Engineer: The target is rice phosphopantothenate--cysteine ligase 2: MAADPTTGGGEAESFFRAAPPLRDQDRVAGDLADFVARHSGSGGGGRLAGVVCVTSGGTTVPLEQRCVRYIDNFSSGQRGAASTEYFLKAGYAVIFIYRRGSKQPYCRFLPEDSFLDLFELGEESDIQVPESHAAVVKTAIRNYRKAIDEGLLLKLPFTTIFEYLQLLQMVGTAMNCLGRQGMFYLAAAVSDFYVPWESMAKHKIESASGPLNMQLNQVPKMLFILRKQWAPSAFCVSFKLETDPDILLQKAEAALRKYGMNVVVANELANYKDVVVMVTSNGRTTVRRPSKEDDVEEQLIDLLVEMHSEHIMQLNQDVHKLT

The starting binder is a nanobody: EVQLVESGGGVVQPGGSLRLSCAASGFTFSTYGLYWYRQAAGIERELIASIYRGGSTNYVDSVKGRFTISRDNSENTMYLQMNSLRAEDTGLYYCATPYWLSGKYEDYWGQGTLVTVSS

In silico complex, binder last:
Amino acid sequence: MAADPTTGGGEAESFFRAAPPLRDQDRVAGDLADFVARHSGSGGGGRLAGVVCVTSGGTTVPLEQRCVRYIDNFSSGQRGAASTEYFLKAGYAVIFIYRRGSKQPYCRFLPEDSFLDLFELGEESDIQVPESHAAVVKTAIRNYRKAIDEGLLLKLPFTTIFEYLQLLQMVGTAMNCLGRQGMFYLAAAVSDFYVPWESMAKHKIESASGPLNMQLNQVPKMLFILRKQWAPSAFCVSFKLETDPDILLQKAEAALRKYGMNVVVANELANYKDVVVMVTSNGRTTVRRPSKEDDVEEQLIDLLVEMHSEHIMQLNQDVHKLT
Amino acid sequence: EVQLVESGGGVVQPGGSLRLSCAASGFTFSTYGLYWYRQAAGIERELIASIYRGGSTNYVDSVKGRFTISRDNSENTMYLQMNSLRAEDTGLYYCATPYWLSGKYEDYWGQGTLVTVSS
Repeated sequence: MAADPTTGGGEAESFFRAAPPLRDQDRVAGDLADFVARHSGSGGGGRLAGVVCVTSGGTTVPLEQRCVRYIDNFSSGQRGAASTEYFLKAGYAVIFIYRRGSKQPYCRFLPEDSFLDLFELGEESDIQVPESHAAVVKTAIRNYRKAIDEGLLLKLPFTTIFEYLQLLQMVGTAMNCLGRQGMFYLAAAVSDFYVPWESMAKHKIESASGPLNMQLNQVPKMLFILRKQWAPSAFCVSFKLETDPDILLQKAEAALRKYGMNVVVANELANYKDVVVMVTSNGRTTVRRPSKEDDVEEQLIDLLVEMHSEHIMQLNQDVHKLT
Repeated sequence: EVQLVESGGGVVQPGGSLRLSCAASGFTFSTYGLYWYRQAAGIERELIASIYRGGSTNYVDSVKGRFTISRDNSENTMYLQMNSLRAEDTGLYYCATPYWLSGKYEDYWGQGTLVTVSS
């Protein structure tokens, strides 16, 4: 085993060795390898702006091996779903790692709890979409079909922290061959703590009166491993969300340095749909949506695409300087 | 253990045809894409044809229309039908697959089969 120059390598190996197996691992690995191969190494791929891995939604921490009880690190998935749409519009291929049941690309405007409101029975019991929804539904279908049929969108679902990190490892190592053309957009709400799989049997036993005490382990620092080992040349974007604006930018700047991120997107919980601050080594850039009818993600993705393009060209400039 | 074994290479005249085979074992064949590479003398290996797990294919321009990649999941075998062969098609032909094992994607290669196109 190569020595980990940081504190995270051995803990990560232990985490994966002890994790439950990823369901459908071979199918996922095959789909992923095909996706990366399709979008790498060709002159035709030169029209593709890049390949991005978007993570979305929130992880769960199971409390028992055969139980539905869990600690939920909630996120609706709005940020990741919207961003995926804008990356696709910008000419990226997208690997979308998402929490099952979270918001999906092109479906953000559709009713969650009133899905049947999208449909009515017409003449002779034909199923149709009311005029009030027809334009939105047509656009969603067209965009979704284009993304899927052209092989530009790969969707990888998770629920647990184990599944999330197993998928991230798989995607991170698969995307390494893309070098600087790969991007990570890590918008998922990832648990900081978990119950080790073996320890869960101990927690099932007690239904006694009195408080339940549980010991949680820290999740290994996978951002650091992704950045240093799995895909070191990729353009990496992470998110920082705080309720206290006085410390938000300090924490974002600290995360930028600690993990070697290219961009940390700073959000305040109270207004995260309206404004974000992009923190880079060159300073801060505030991004605001023009109105409540707009997505802050539109301008955010435009700026990230521009920064990623410069990141890709940096290698080419360095090669020309040395020659 | 993952094994890929190519066969079907040989000497052929320009305009002729050959069919290469790649027999695979040691993994779930149907779940992975498979690839043909070509290596001419003094040149790095070149990806020339891909067949994905869903059956769709991709080719480089220099072989498009002349070469056909296919797979038979029941026989764990991938094929490359090469028609209208040219002198520049001469080289070693390898099959390959990236395979996920023990936390890593590894590229697995066959030993290669030689195709010589000469008059």

Where do they meet?

Analyst: Mainly along the target's helical stretch from Gln25 to Arg38, and at a helical patch around Met170. The binder's Tyr32 lies against Ala29 and Gly30, Tyr35 and Tyr52 meet Asp34, and Arg53 forms a salt bridge with Asp31. From CDR3, Trp100 and Tyr105 reach both Ala29 and Met170. Numbering is sequential, not an antibody scheme. All structures and outcomes here are computed, not measured.

Engineer: How does the candidate G33A/E106T fare?

Analyst: Gly33 in CDR1 hydrogen-bonds through its backbone to the target's Asp34, while Glu106 in CDR3 has no lasting contact. The modelled interaction gets much weaker. No reliable pose emerges, and neither mutation can be blamed alone.

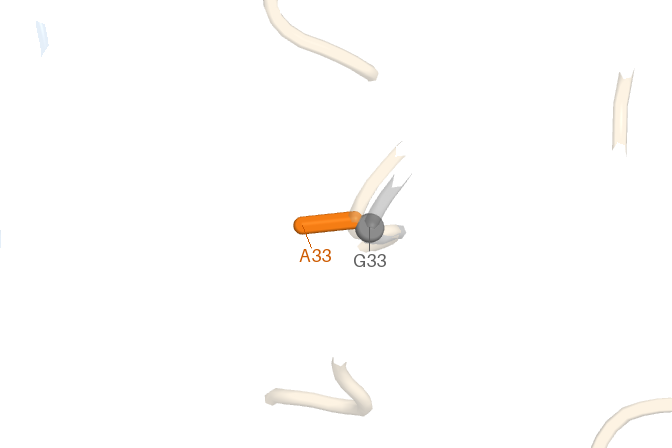
G33A, with the old binder overlaid on the new pose, the old side chain gray and the new orange; target residues, blue in close-ups, are too distant to draw. Here and below, any dashes link polar atoms that lie close in one sampled model; some don't hold up in repeat predictions, and the text doesn't count them.

Engineer: And G33A/D107Y?

Analyst: This pairs the same glycine mutation with one at Asp107, a CDR3 residue without a steady partner. It ranks far worse than the start, and its placement is too uncertain to explain why.

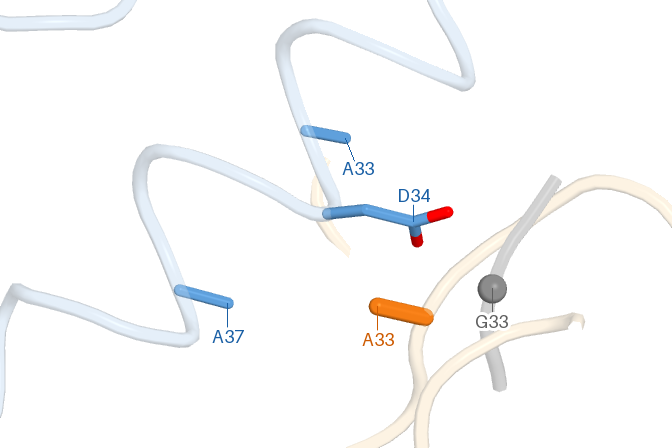
G33A beside the target's Ala33, Asp34 and Ala37.

Engineer: What about T31R/G54K?

Analyst: Thr31 in CDR1 grazes the target's Asp26 and Gly30, and Gly54 in CDR2 has no regular contact. The pair is predicted to impair binding severely, leaving no dependable pose to interpret.

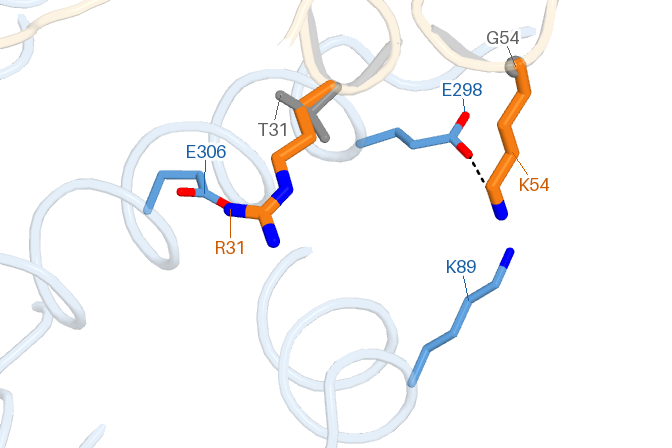
T31R/G54K, old binder overlaid on the new pose, with the target's Lys89, Glu298 and Glu306.

Engineer: What does S30D/G33A do?

Analyst: Ser30 in CDR1 has no stable partner, while Gly33 has its backbone bond to the target's Asp34. The modelled interface deteriorates sharply, and no new contacts can be trusted.

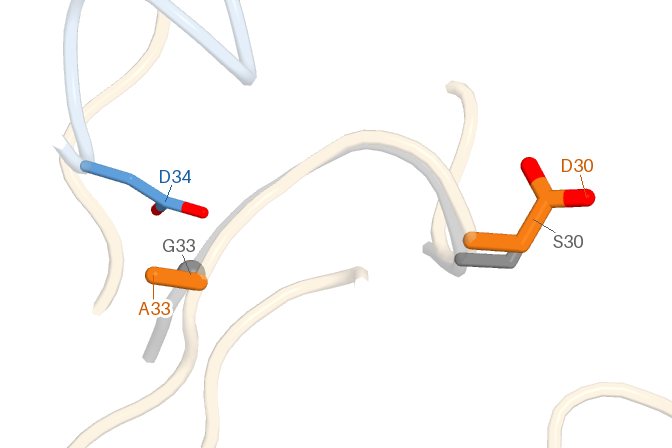
S30D/G33A with the target's Asp34.

Engineer: And G33A/G103Y?

Analyst: Besides Gly33, this changes Gly103 in CDR3, which brushes the target's Gln169 and Thr173. It is predicted to be neutral, so the start remains the current lead. The pose differs, however. The binder's Ala33 has no steady contact, while Tyr103 hydrogen-bonds to the target's Arg23, Arg27 and Arg100 and lies against Asp24, Val28 and Pro157. These contacts may compensate for leaving the original arrangement.

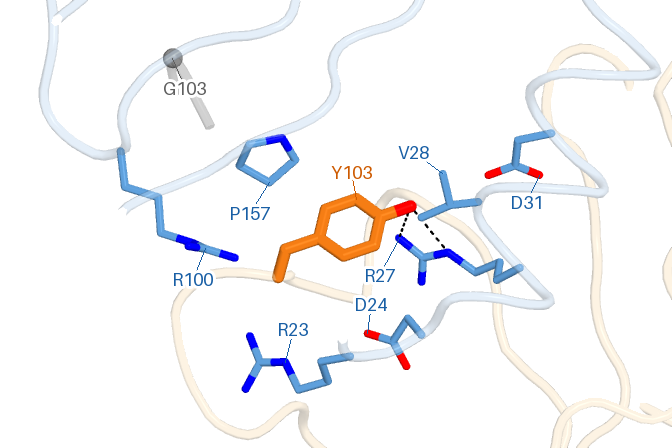
G103Y, old binder overlaid on the new pose, with target residues including Arg23, Arg27, Arg100 and Pro157.

Engineer: What happens with T31S alone?

Analyst: Thr31 only skims the target's Asp26 and Gly30. With serine, the modelled interaction gets much stronger, and this becomes the current lead. Ser31 rests on Asp26, and the neighbouring binder residue Tyr32 gains both packing and a hydrogen bond to that aspartate. Removing a methyl group plausibly lets CDR1 settle better against the helix, so much of the benefit may come through the neighbour.

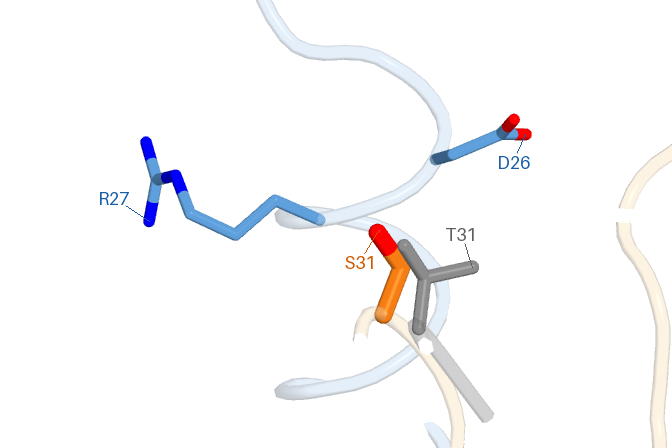
T31S with the target's Asp26 and Arg27.

Engineer: From there, how does S31T/G33A/S102R do?

Analyst: Ser31 touches the target's Asp26, Gly33 bonds to Asp34, and Ser102 in CDR3 has no consistent contact. The combination is predicted to be strongly deleterious, with no credible pose. Undoing the serine mutation probably contributes.

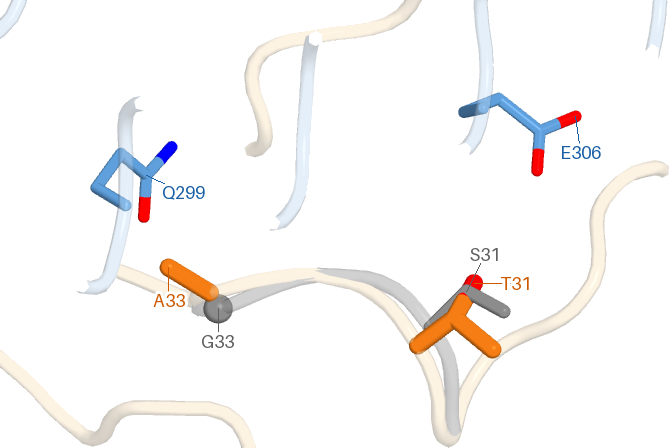
S31T/G33A, old binder overlaid on the new pose, with the target's Gln299 and Glu306.

Engineer: And S31T/G33A/Y99F?

Analyst: The same CDR1 positions change, along with Tyr99 in CDR3, which just reaches the target's Asp26. This ranks far worse than the current lead. Without a reliable pose, the role of the tyrosine hydroxyl stays unknown.

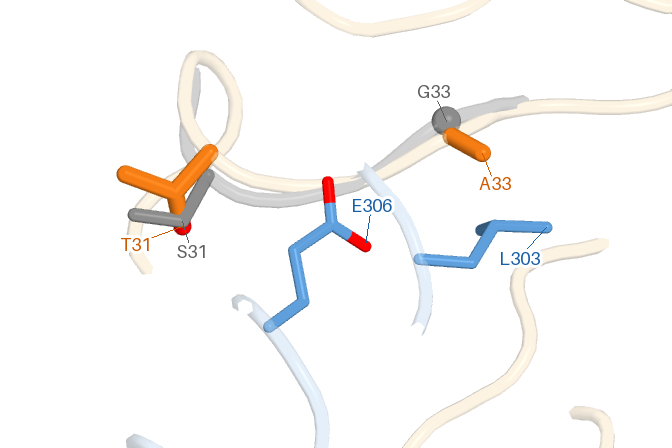
S31T/G33A, old binder overlaid on the new pose, with the target's Leu303 and Glu306.

Engineer: What about S31T/G33A/S56D?

Analyst: Here the third position is Ser56 in CDR2, which hydrogen-bonds to the target's Arg38. The modelled interaction gets far weaker. Aspartate could in principle pair with arginine, but no trustworthy pose supports that.

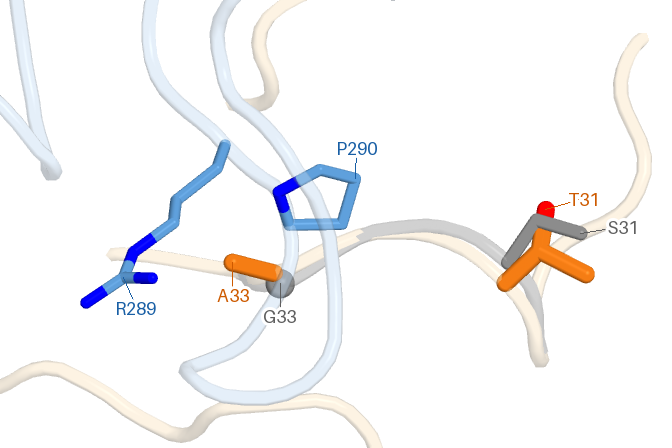
S31T/G33A, old binder overlaid on the new pose, with the target's Arg289 and Pro290.

Engineer: And S31T/G33A/D107Q?

Analyst: The binder's Asp107 still lacks a steady partner, unlike Ser31 and Gly33. This candidate is predicted to impair binding greatly and cannot be placed with confidence. The shared CDR1 pair is the likeliest cause.

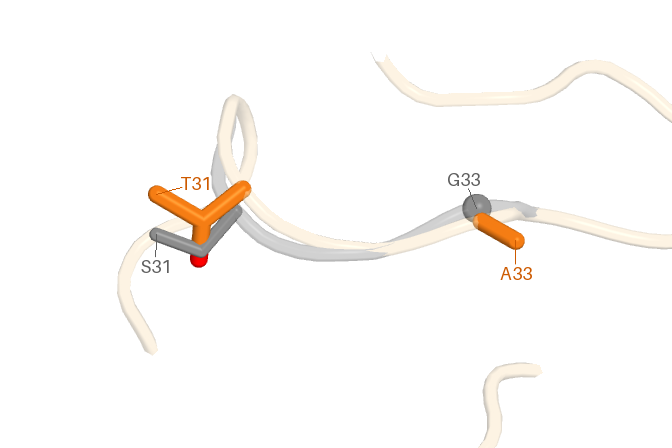
S31T/G33A, old binder overlaid on the new pose, with no target residue near enough to draw.

Engineer: How about S31T/G33A/Y105W?

Analyst: Tyr105 hydrogen-bonds to the backbone of the target's Ala29 and nestles among Ala29, Leu32, Ala33, Met170 and Ala174. With all three mutations, the modelled interface deteriorates badly. Trp105 keeps that packing and bonds to Thr173 and the Met170 backbone. But binder positions 31 and 33 make only glancing contact, and Tyr35 loses its bond to the target's Asp34, so the cost may lie around CDR1.

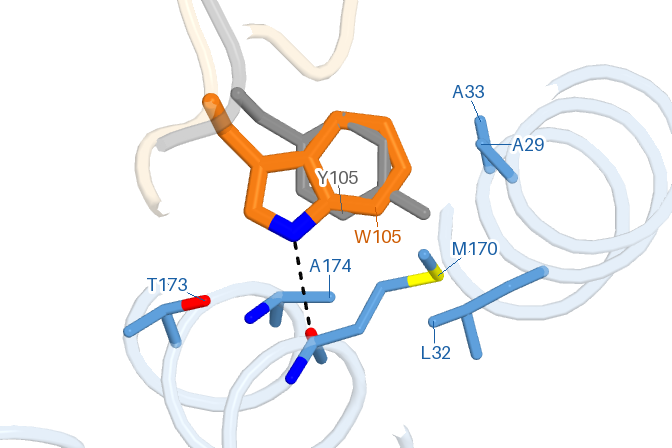
Y105W with the target's Ala29, Leu32, Ala33, Met170, Thr173 and Ala174.

Engineer: What comes of S30D/S31R/G33V/G54E/L101T?

Analyst: Of these, only Ser31 and Gly33 engage the target steadily, at Asp26 and Asp34. The set is predicted to improve binding and becomes the current lead. Arg31 forms a salt bridge with the target's Asp31 and lies against Gly30 and Arg27, despite the latter's like charge. Val33 covers Asp34 and Ala37, while the other three new residues make no lasting contact.

The binder's Thr28 and Tyr32 also gain hydrogen bonds to Asp26, though Tyr35 loses its bond to Asp34 and Arg53 leaves Arg27. Charge pairing and added packing may explain the gain, but no mutation is isolated. Since valine fits at position 33, simple crowding is a poor explanation for the alanine candidates.

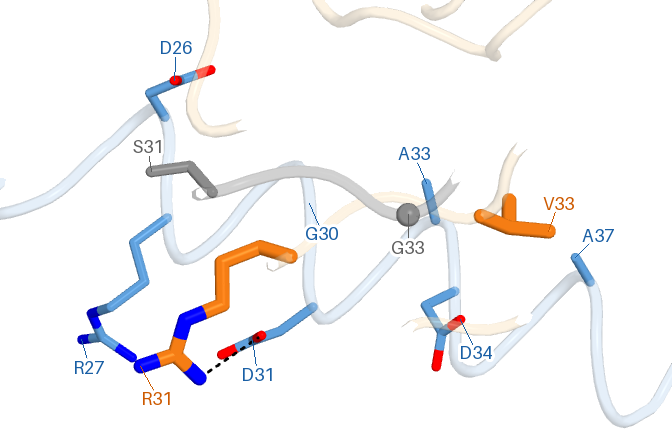
S31R/G33V with target residues including Asp26, Arg27, Asp31, Asp34 and Ala37.

Engineer: What does P98L do?

Analyst: Pro98 in CDR3 sits against the target's Ala33. Leucine is predicted to be highly deleterious. It hardly reaches that alanine, and although some contacts appear elsewhere, the binder's Thr28 loses its hydrogen bonds to Asp26 and Arg31 comes off Gly30. Proline's rigid ring may hold a loop shape that helps seat CDR1 too.

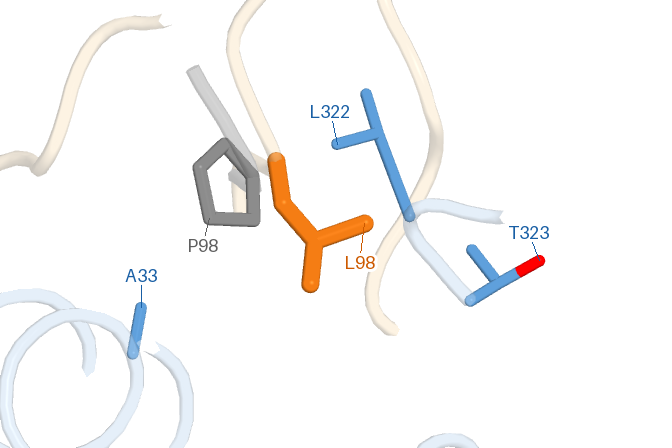
P98L with the target's Ala33, Leu322 and Thr323.

Engineer: And V33Y?

Analyst: Val33 rests on the target's Asp34 and Ala37. Tyrosine ranks about the same, so valine stays. The ring also reaches the target's Ala33, but the binder's Pro98 loses that contact and Tyr105 loses Leu32. Gains here and elsewhere seem to cancel the losses.

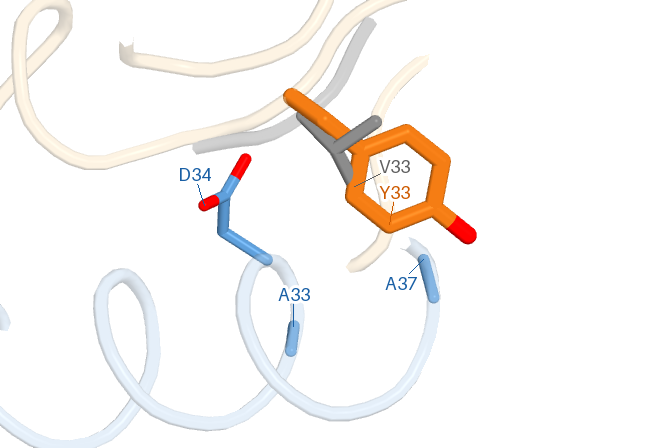
V33Y with the target's Ala33, Asp34 and Ala37.

Engineer: How does G55K/N58K fare?

Analyst: Neither CDR2 residue has a steady target contact. The modelled interaction gets stronger, and both lysines join the current lead. Lys58 touches the target's Gly43, while Lys55 finds no partner, so the contacts explain little of the gain.

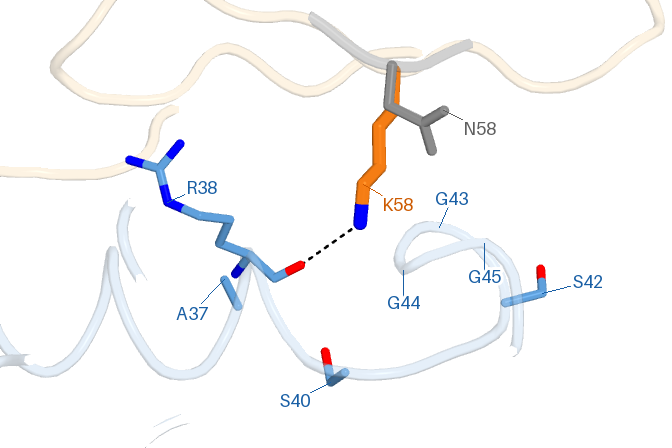
N58K with target residues including Arg38, Ser40 and Gly43.

Engineer: What about S56Y/T101K/S102E?

Analyst: In the current lead, none of these residues touches the target consistently. The candidate ranks slightly worse and is set aside. Tyr56 leans on the target's Arg38, and the two new CDR3 charges find no target partner, which leaves the small loss unexplained.

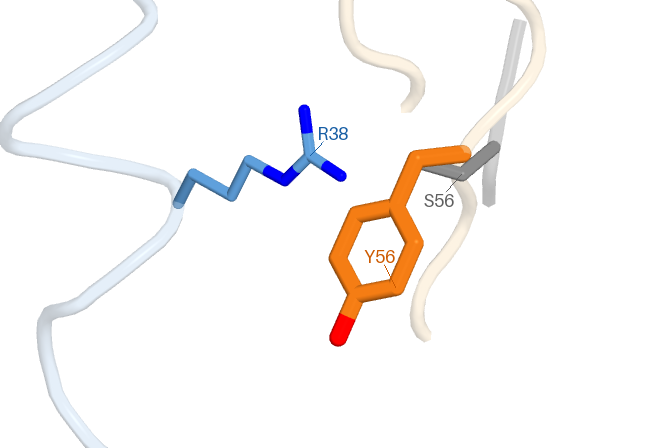
S56Y with the target's Arg38.

Engineer: And Y105W/Y108V?

Analyst: Tyr105 occupies the largely nonpolar patch around the target's Leu32 and Met170 and bonds to the Ala29 backbone. Tyr108, also in CDR3, has no steady contact. The pair is predicted to be slightly beneficial and is carried forward. Trp105 retains the packing, adds Thr173, and trades the old hydrogen bond for bonds to Thr173 and the Met170 backbone. The larger ring probably fills the patch better, though an indirect effect of Val108, which stays off the target, cannot be excluded.

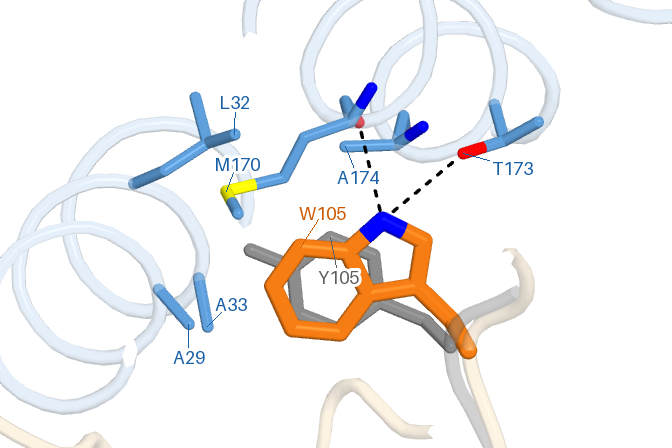
Y105W among the target's Ala29, Leu32, Ala33, Met170, Thr173 and Ala174.

Engineer: What happens with R31Y/Y52D/W100Y?

Analyst: Arg31 pairs with the target's Asp31, Tyr52 covers Asp34, Ala37 and Arg38, and Trp100 lies on Gln25, Gln169 and Met170. The modelled interface deteriorates greatly. Tyr31 touches Asp26 and Arg27 but cannot form the salt bridge. Asp52 pairs with Arg38 yet sits near the like-charged Asp34, and the smaller Tyr100 gives up Gln169. The binder's Thr28 and Tyr32 also lose hydrogen bonds to Asp26. Any of these changes could contribute.

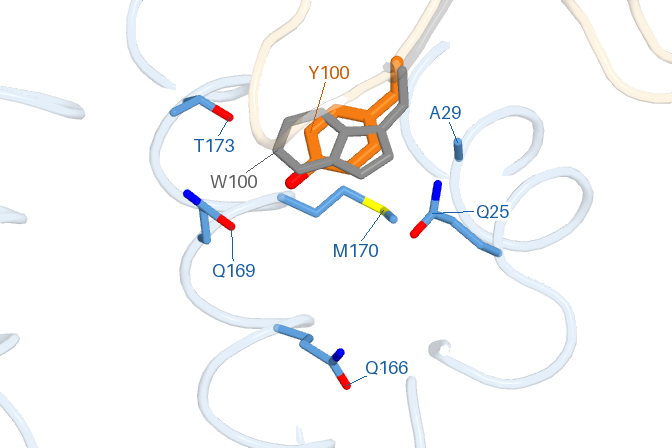
W100Y with target residues including Gln25, Gln169 and Met170.

Engineer: Which design ranks best overall?

Analyst: The lead that gains Y105W/Y108V: EVQLVESGGGVVQPGGSLRLSCAASGFTFDRYVLYWYRQAAGIERELIASIYREKSTKYVDSVKGRFTISRDNSENTMYLQMNSLRAEDTGLYYCATPYWTSGKWEDVWGQGTLVTVSS

It carries S30D/T31R/G33V/G54E/G55K/N58K/L101T/Y105W/Y108V, ranks far better than the start, and has a confidently predicted interface.

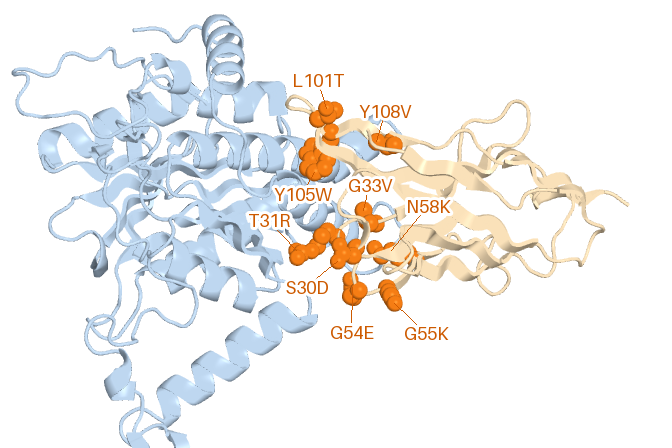
The whole final complex, target pale blue and binder pale orange, with side chains that differ from the start as orange spheres.

Engineer: So what does this target want from a binder?

Analyst: The predictions favor large aromatics in CDR3, with Trp100 against the target's Gln25, Gln169 and Met170, and Trp105, or tyrosine, between the helices. They also favor Pro98 against the target's Ala33.

Along the charged helix, they favor complementary partners: the binder's Thr28 and Tyr32 hydrogen-bond to Asp26, Arg31 and Arg53 pair with Asp31, and in the final model Glu54 pairs with Arg38 despite lying near Asp34. Tyr52, together with valine or tyrosine at binder position 33, supplies packing over Asp34 and Ala37. Position 31 depends on context, since serine clearly outranks threonine, while arginine appears in both a stronger and a much weaker modelled interaction.

The predictions disfavor leucine at 98 and the combination R31Y/Y52D/W100Y. They also disfavor nearly every candidate with alanine at binder position 33, although that mutation never appears alone.